A proline, in a loop leading into an exposed β-strand, marks one end of the binding site on the target, a YbaB/EbfC family DNA-binding protein from Streptomyces. Its partner here is an 83-residue minibinder. Every structure and outcome below is a computed view of the interface, with no laboratory measurement behind it.

Target sequence: MLHADALRYDLARRLRGTVEADGTVETRRIRAVVTVIAVRAGLVRVTIRRHDRARPPLTVEMPVEGIDVGAVAAAARAVARRPWQARIAALGPLLHVPFRKDQE

Starting binder: MSLLMRVRLERDEEGLLALVLEVRNERNELQARIEIPLEYFRSEAEARRYIAEEEAAMRRRGRVIPLNDADRARLREFFRRRR

Predicted starting complex, target first:
Amino acid sequence: MLHADALRYDLARRLRGTVEADGTVETRRIRAVVTVIAVRAGLVRVTIRRHDRARPPLTVEMPVEGIDVGAVAAAARAVARRPWQARIAALGPLLHVPFRKDQE
Amino acid sequence: MSLLMRVRLERDEEGLLALVLEVRNERNELQARIEIPLEYFRSEAEARRYIAEEEAAMRRRGRVIPLNDADRARLREFFRRRR
Repeated sequence: MLHADALRYDLARRLRGTVEADGTVETRRIRAVVTVIAVRAGLVRVTIRRHDRARPPLTVEMPVEGIDVGAVAAAARAVARRPWQARIAALGPLLHVPFRKDQE
Repeated sequence: MSLLMRVRLERDEEGLLALVLEVRNERNELQARIEIPLEYFRSEAEARRYIAEEEAAMRRRGRVIPLNDADRARLREFFRRRR
């Protein structure tokens, strides 16, 4: 879908990576990869996983128009770093209800 | 016009527990779903603090169904095993 592709390319730009055919944004700048899949019209699933696959992925499904792409990039950087500790705080913007007030 | 957030624990395909926050509108249409494997949290206290923050934020825009007692017990047991 066009909306999912726009998100993928914006994310690739922010992470200085490339968009793969399967919807994955690959980059050598961080040790994580982000996959964006169109679930249905207007709804995307974003999966963030470390390159080493040492942990299960972080998954978010939301309207593509509600996504803060900068927050997704920040979350990817947080997932890429040493795991656990401060990483949830970096996810805050993505997780603080990406529901835009006027999307209803 | 208002949103409803459900907070629960779910197991993934490998059997690992994750925190799920799911928000739907009055028509039961999915507005967002966030799945965070519990191992992303350093402790039960951190997980509970995160949940409380998200619930407070959501209550400004809608309603919240919090973790039920069974899920709270699962959350506690998860972190007890990891100490």

That proline is target P56, and binder L16, P37, E39 and Y40 gather around it. The binder's third strand pairs with the target strand through backbone hydrogen bonds, binder R33 to target E61 and binder E35 to target T59. Alongside, binder I34 and I36 cover a hydrophobic patch formed by target L58, V60, I88 and L95. All edits are to the binder, and each step is made on the running best and compared with it.

## Step 1: E39I/R42S

Both positions lie in a binder loop, where E39 touches target P56 and R42 touches target Q85. The modelled interface is about as good as before, and the starting design stays. I39 reaches target R55 and P56, while S42 has no steady contact. Either the original side chains matter little or the edits offset each other.

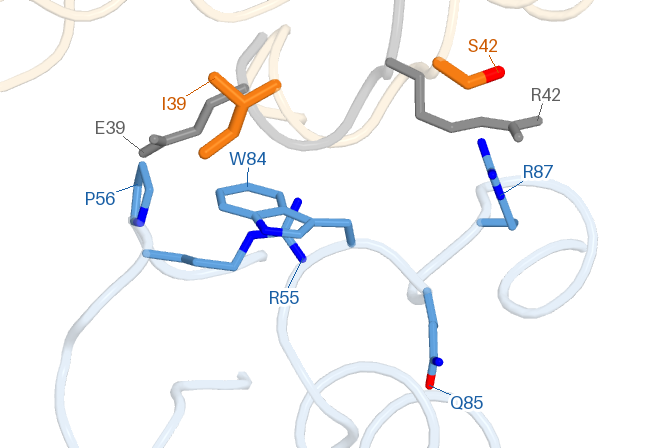
E39I/R42S near target R55, P56 and Q85, with old side chains in gray, new ones in orange and target residues in blue. Here and below, any dashes link polar atoms that lie close in one sampled model; the text counts only contacts that most of the models share.

## Step 2: I34V/I36F/E39D

On the pairing strand, I34 rests on target V60 and L95, and I36 on target L58, I88 and L95. Loop residue E39 touches target P56. This variant underperforms in silico and is dropped. V34 keeps only V60, F36 keeps only L58, and D39 merely grazes the target. Poorer coverage of the hydrophobic patch is a plausible cause.

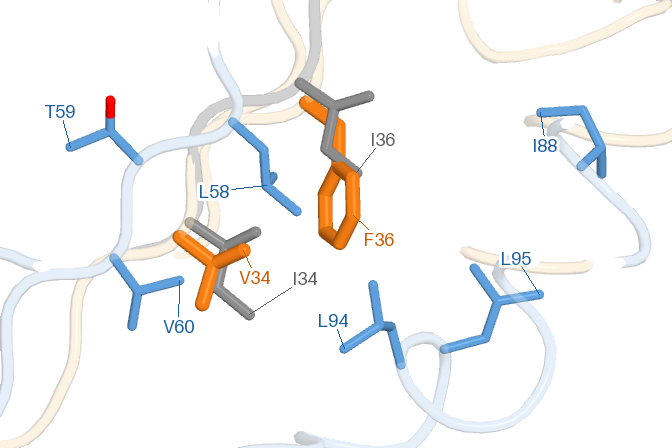
I34V/I36F beside target L58, V60, I88 and L95.

## Step 3: R33L

The backbone of strand residue R33 hydrogen-bonds to that of target E61. Leucine here is predicted to weaken binding sharply, and no reliable pose emerges. It could form the same backbone bond, so the contacts do not explain the loss. Arginine's positive charge may matter beside the glutamate.

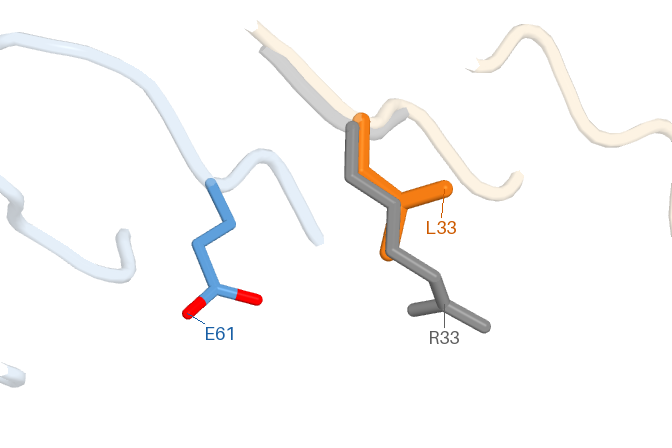
R33L opposite target E61.

## Step 4: A32D

A32, on the same strand, only brushes target E61 and M62. With aspartate the modelled interface deteriorates severely, and the binder cannot be placed with confidence. A carboxylate is probably unwelcome so near E61 and the surrounding nonpolar side chains.

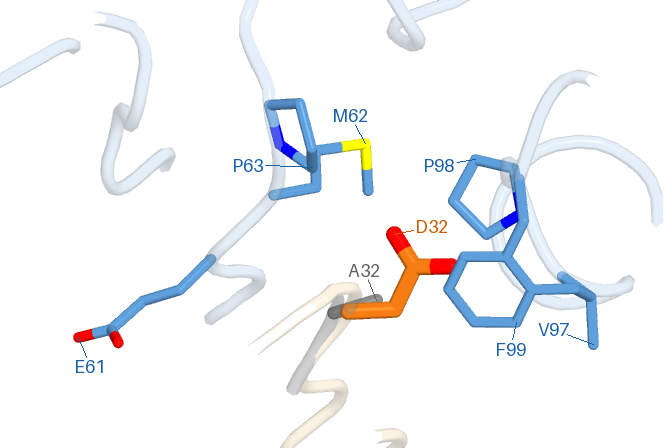
A32D, laid onto the earlier pose, near target E61, M62 and P98.

## Step 5: L3I

L3, in the binder's first strand, has no consistent contact with the target. Predicted binding is essentially unchanged, and the edit is not kept. I3 makes no lasting contact either, as might be expected of a conservative swap outside the interface.

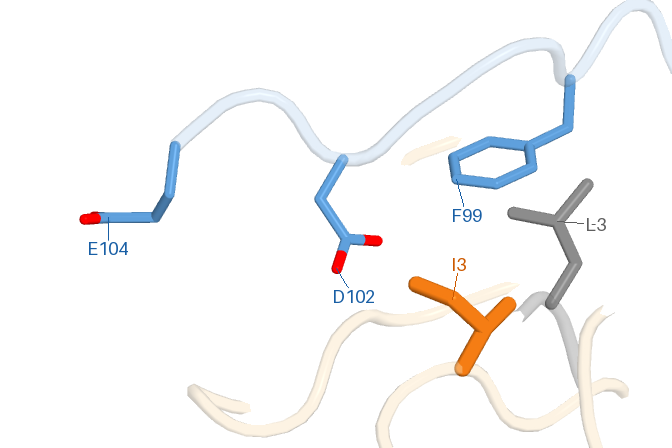
L3I with target F99, D102 and E104.

## Step 6: L16Y/Y40W

L16, in the second strand, lies against target P56. Loop residue Y40 touches target R55, L58 and I88 and hydrogen-bonds to the P56 backbone. The pair outperforms the starting design in silico and becomes the running best.

Y16 stays on P56. W40 retains the tyrosine's contacts and adds target V79, while binder E39 gains a backbone hydrogen bond to target R55. Aromatic rings stack well on proline, and the larger indole may fill its niche more fully, but the two effects cannot be separated.

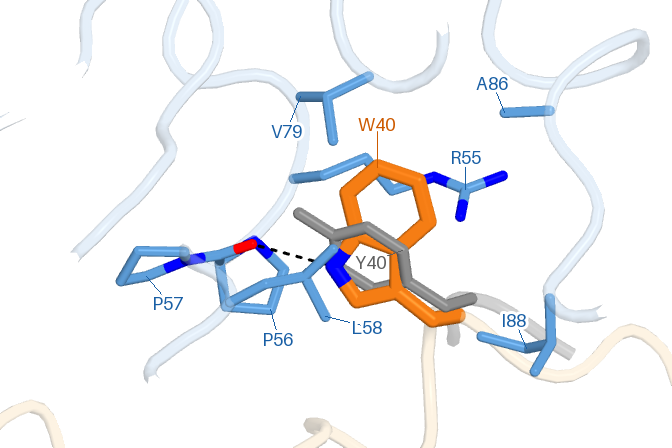
Y40W among target R55, P56, L58, V79 and I88.

## Step 7: I34E/R42E/Y50L

I34 now contacts target V60, L95 and H96, and R42 grazes target W84. Helix residue Y50 rests on target I88 and hydrogen-bonds to the L95 backbone. Together the edits are predicted to weaken binding greatly, leaving no trustworthy pose. E34 would bury a charge in the hydrophobic patch and L50 lacks tyrosine's hydroxyl, so either could be responsible.

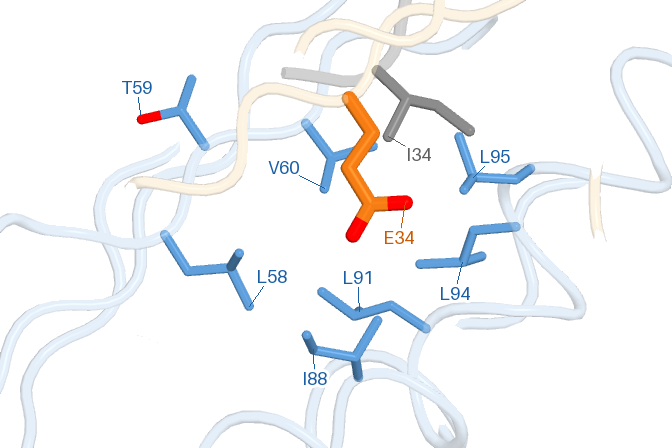
I34E facing target V60, L91 and L95.

## Step 8: E14R/L30E

In separate binder loops, E14 forms a salt bridge with target R49 and L30 leans on target L43. The variant underperforms badly in silico. R14 now sits close to R49, and E30 close to target E61. Two favorable contacts have become like-charge pairs, which probably outweighs a new salt bridge between binder E39 and target R55.

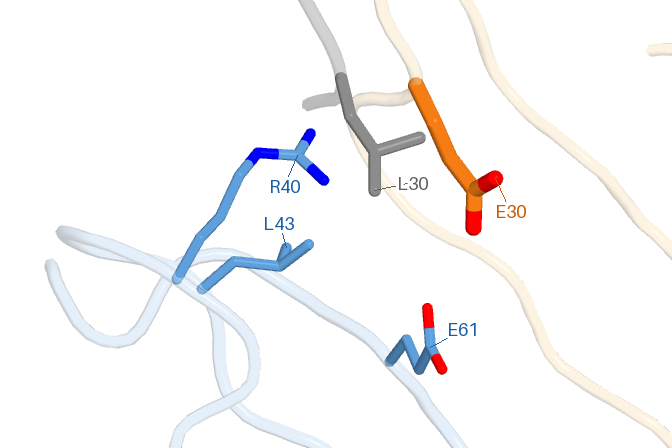
L30E near target R40, L43 and E61.

## Step 9: Y16F/V23I/I36N

Y16 touches target P56, V23 on the same strand touches target V97, and I36 covers target L58, I88 and L95. The modelled interface deteriorates drastically, with no dependable pose. The first two edits are conservative, so suspicion falls on the polar asparagine in a hydrophobic setting, though it is not tested alone.

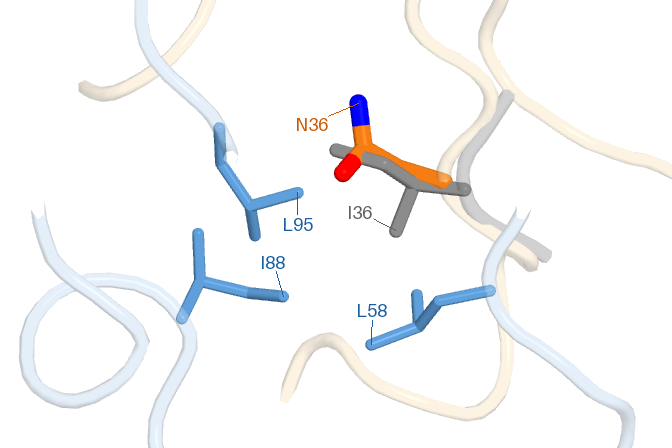
I36N, laid onto the earlier pose, against target L58, I88 and L95.

## Step 10: Q31I/W40T

Strand residue Q31 skims target M62, P63 and F99. W40 sits among target R55, L58, V79 and I88 and bonds to the P56 backbone. These edits are predicted to weaken binding markedly, and the binder's position becomes uncertain. Threonine is likely too small for the space that tyrosine or tryptophan fills, although Q31I may contribute.

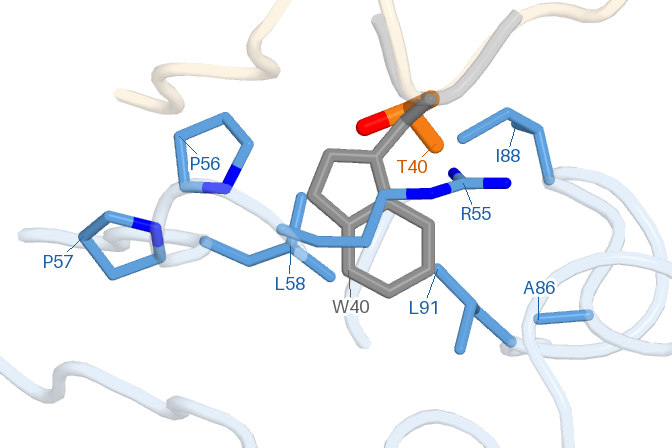
W40T, laid onto the earlier pose, near target R55, P56, L58 and I88.

## Step 11: P37V

P37, near the end of the pairing strand, nestles against target P56 and P57. Valine underperforms by a wide margin in silico and yields no convincing pose. The proline ring may both fit these target prolines and shape the backbone leading toward binder W40.

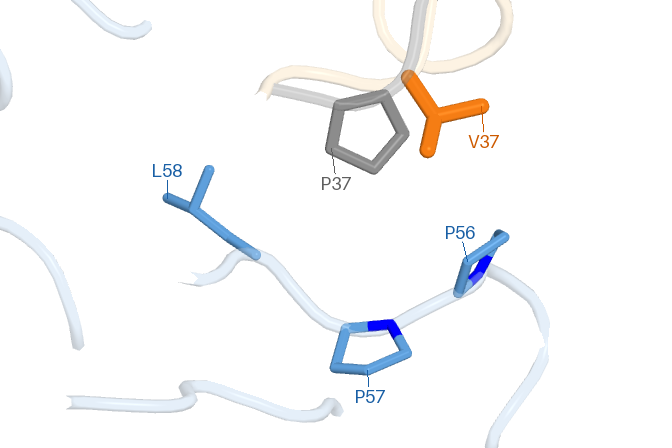
P37V beside target P56, P57 and L58.

## Step 12: I34L

I34 spans target V60, L95 and H96. With leucine the modelled interface improves, and this design becomes the running best. L34 has steady contact only with L95, and binder E54 loses its hydrogen bond to H96, so the contacts do not account for the gain. Leucine's different branching may simply fit the patch better.

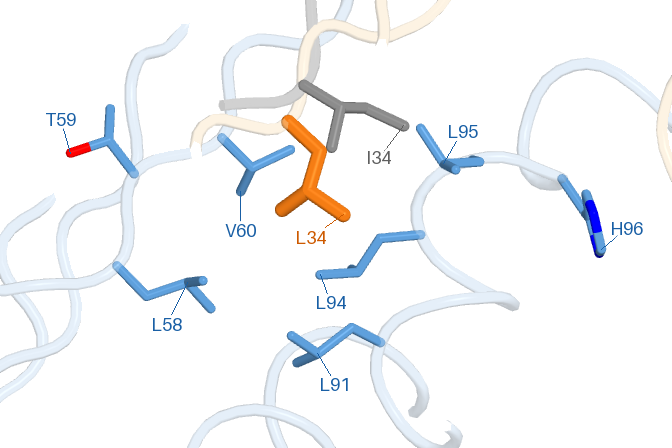
I34L with target V60, L95 and H96.

## Step 13: D12S

D12, in the first strand, has no regular partner on the target. The variant performs on a par with the running best in silico and is set aside. S12 also stays clear, suggesting that this charge matters little to the interface.

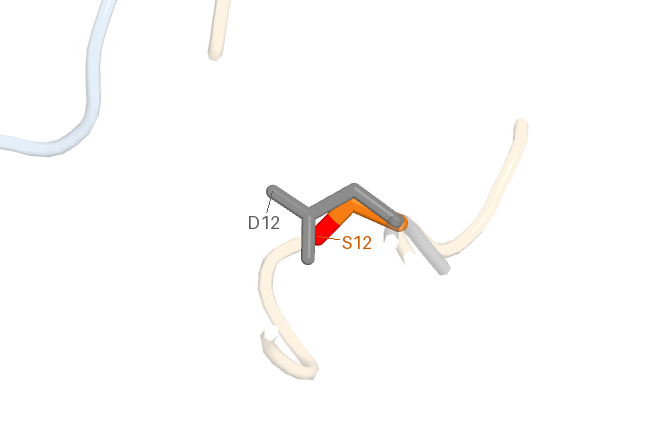
D12S, with no target residue close enough to be drawn.

## Step 14: E39Y/E54S

E39 touches target P56, and helix residue E54 lies against target L95. The modelled interface deteriorates substantially. Y39 contacts target R55 and P56 and hydrogen-bonds to the P56 backbone, but S54 hardly reaches target H96. The binder also shifts, losing the salt bridge from its E14 to target R49. The local gains apparently fail to offset these losses, and neither edit can be singled out.

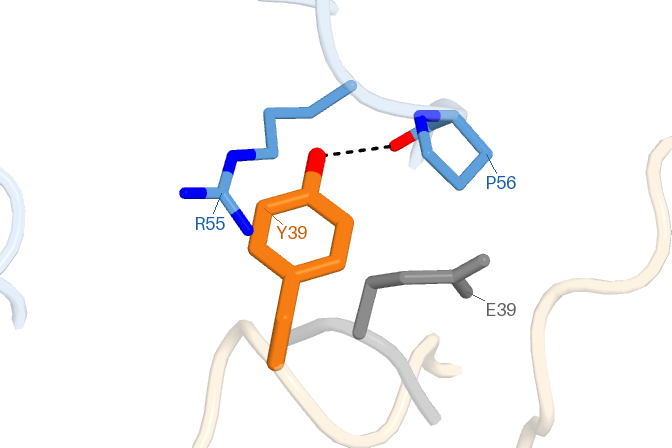
E39Y next to target R55 and P56.

## Step 15: A32R/E54Q/N68S

A32 and E54 both touch target L95 at this stage, while loop residue N68 has no stable contact. The combination is predicted to strengthen binding and is carried forward as the running best.

R32 lies along target V60 and P98 and hydrogen-bonds to the backbone of target L94 and H96. Q54 contacts target H96 and V97 and bonds to the V97 backbone, while S68 remains uninvolved. The pose shifts, bringing binder M5 and L21 onto V97. Long side chains with hydrogen-bond donors seem suited to this loop's exposed backbone, though the credit belongs to the set.

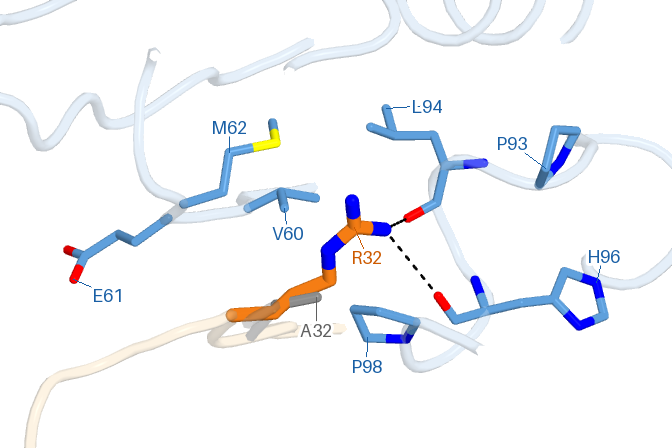
A32R among target V60, L94, H96 and P98.

## Step 16: R32G/E46Y

R32 contacts target V60 and P98 and the backbone of L94 and H96, while helix residue E46 grazes target R87 and I88. The variant underperforms heavily in silico. G32 scarcely meets the target, Y46 finds no steady partner, and the shifted binder loses its M5 and L21 contacts with target V97. Removing the arginine is the likelier cause, and glycine may also loosen the strand.

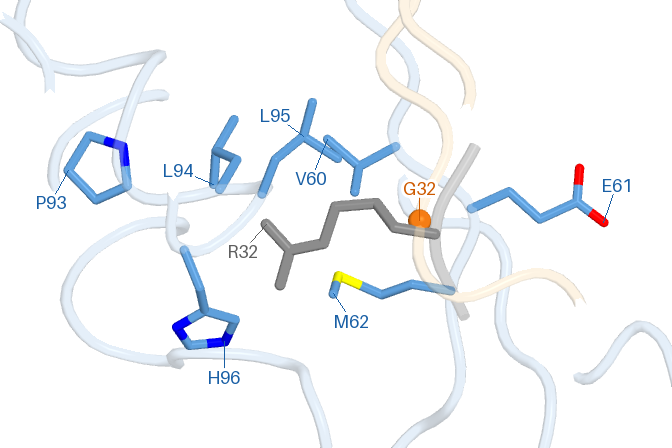
R32G near target V60, L94, L95 and H96.

## Step 17: L30N/R32F

L30 rests on target L43, and R32 bridges target V60 and the L94–P98 stretch. These edits are predicted to weaken binding considerably and are not kept. N30 trades its hydrophobic contact for hydrogen bonds to target R40 and E61. F32 touches target V60, V97 and P98 but cannot make arginine's side-chain hydrogen bonds, and the pose moves. Bulk alone seems insufficient at position 32, although losing L30 may matter too.

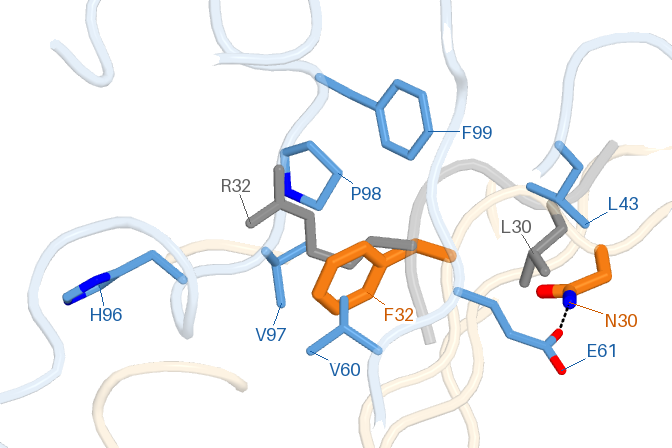
R32F/L30N with target L43, V60, E61, V97 and P98.

## What this target wants

The best design overall comes from step 15 and carries L16Y, A32R, I34L, Y40W, E54Q and N68S. It far outperforms the starting design in silico, and its interface is predicted with confidence.

Final binder: MSLLMRVRLERDEEGYLALVLEVRNERNELQRRLEIPLEWFRSEAEARRYIAEQEAAMRRRGRVIPLSDADRARLREFFRRRR

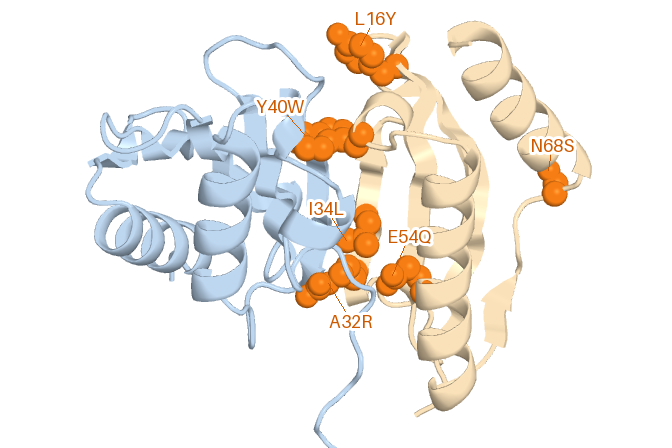
The final complex, with the target in pale blue, the binder in pale orange and side chains that differ from the start as orange spheres.

The predictions favor a binder strand paired with target T59 and E61, keeping arginine at binder position 33. Aliphatic side chains, leucine at 34 and isoleucine at 36, suit the patch of target L58, V60, I88 and L95. Around target P56, they favor proline at binder position 37 and large aromatics at 16 and 40.

Along the target's L94–P98 loop, the favored design supplies hydrogen bonds to the backbone from binder R32, Y50 and Q54, with nonpolar residues around target V97. At the edges, it keeps binder E14 opposite target R49 and binder L30 on target L43. Binder positions 3 and 12 appear tolerant of modest change.

The predictions disfavor aspartate at binder position 32, leucine at 33 and valine at 37. On the less direct evidence of combined edits, they also argue against polar residues in the hydrophobic patch, a small side chain at 40, glycine or phenylalanine at 32, and like charges facing target R49 or E61.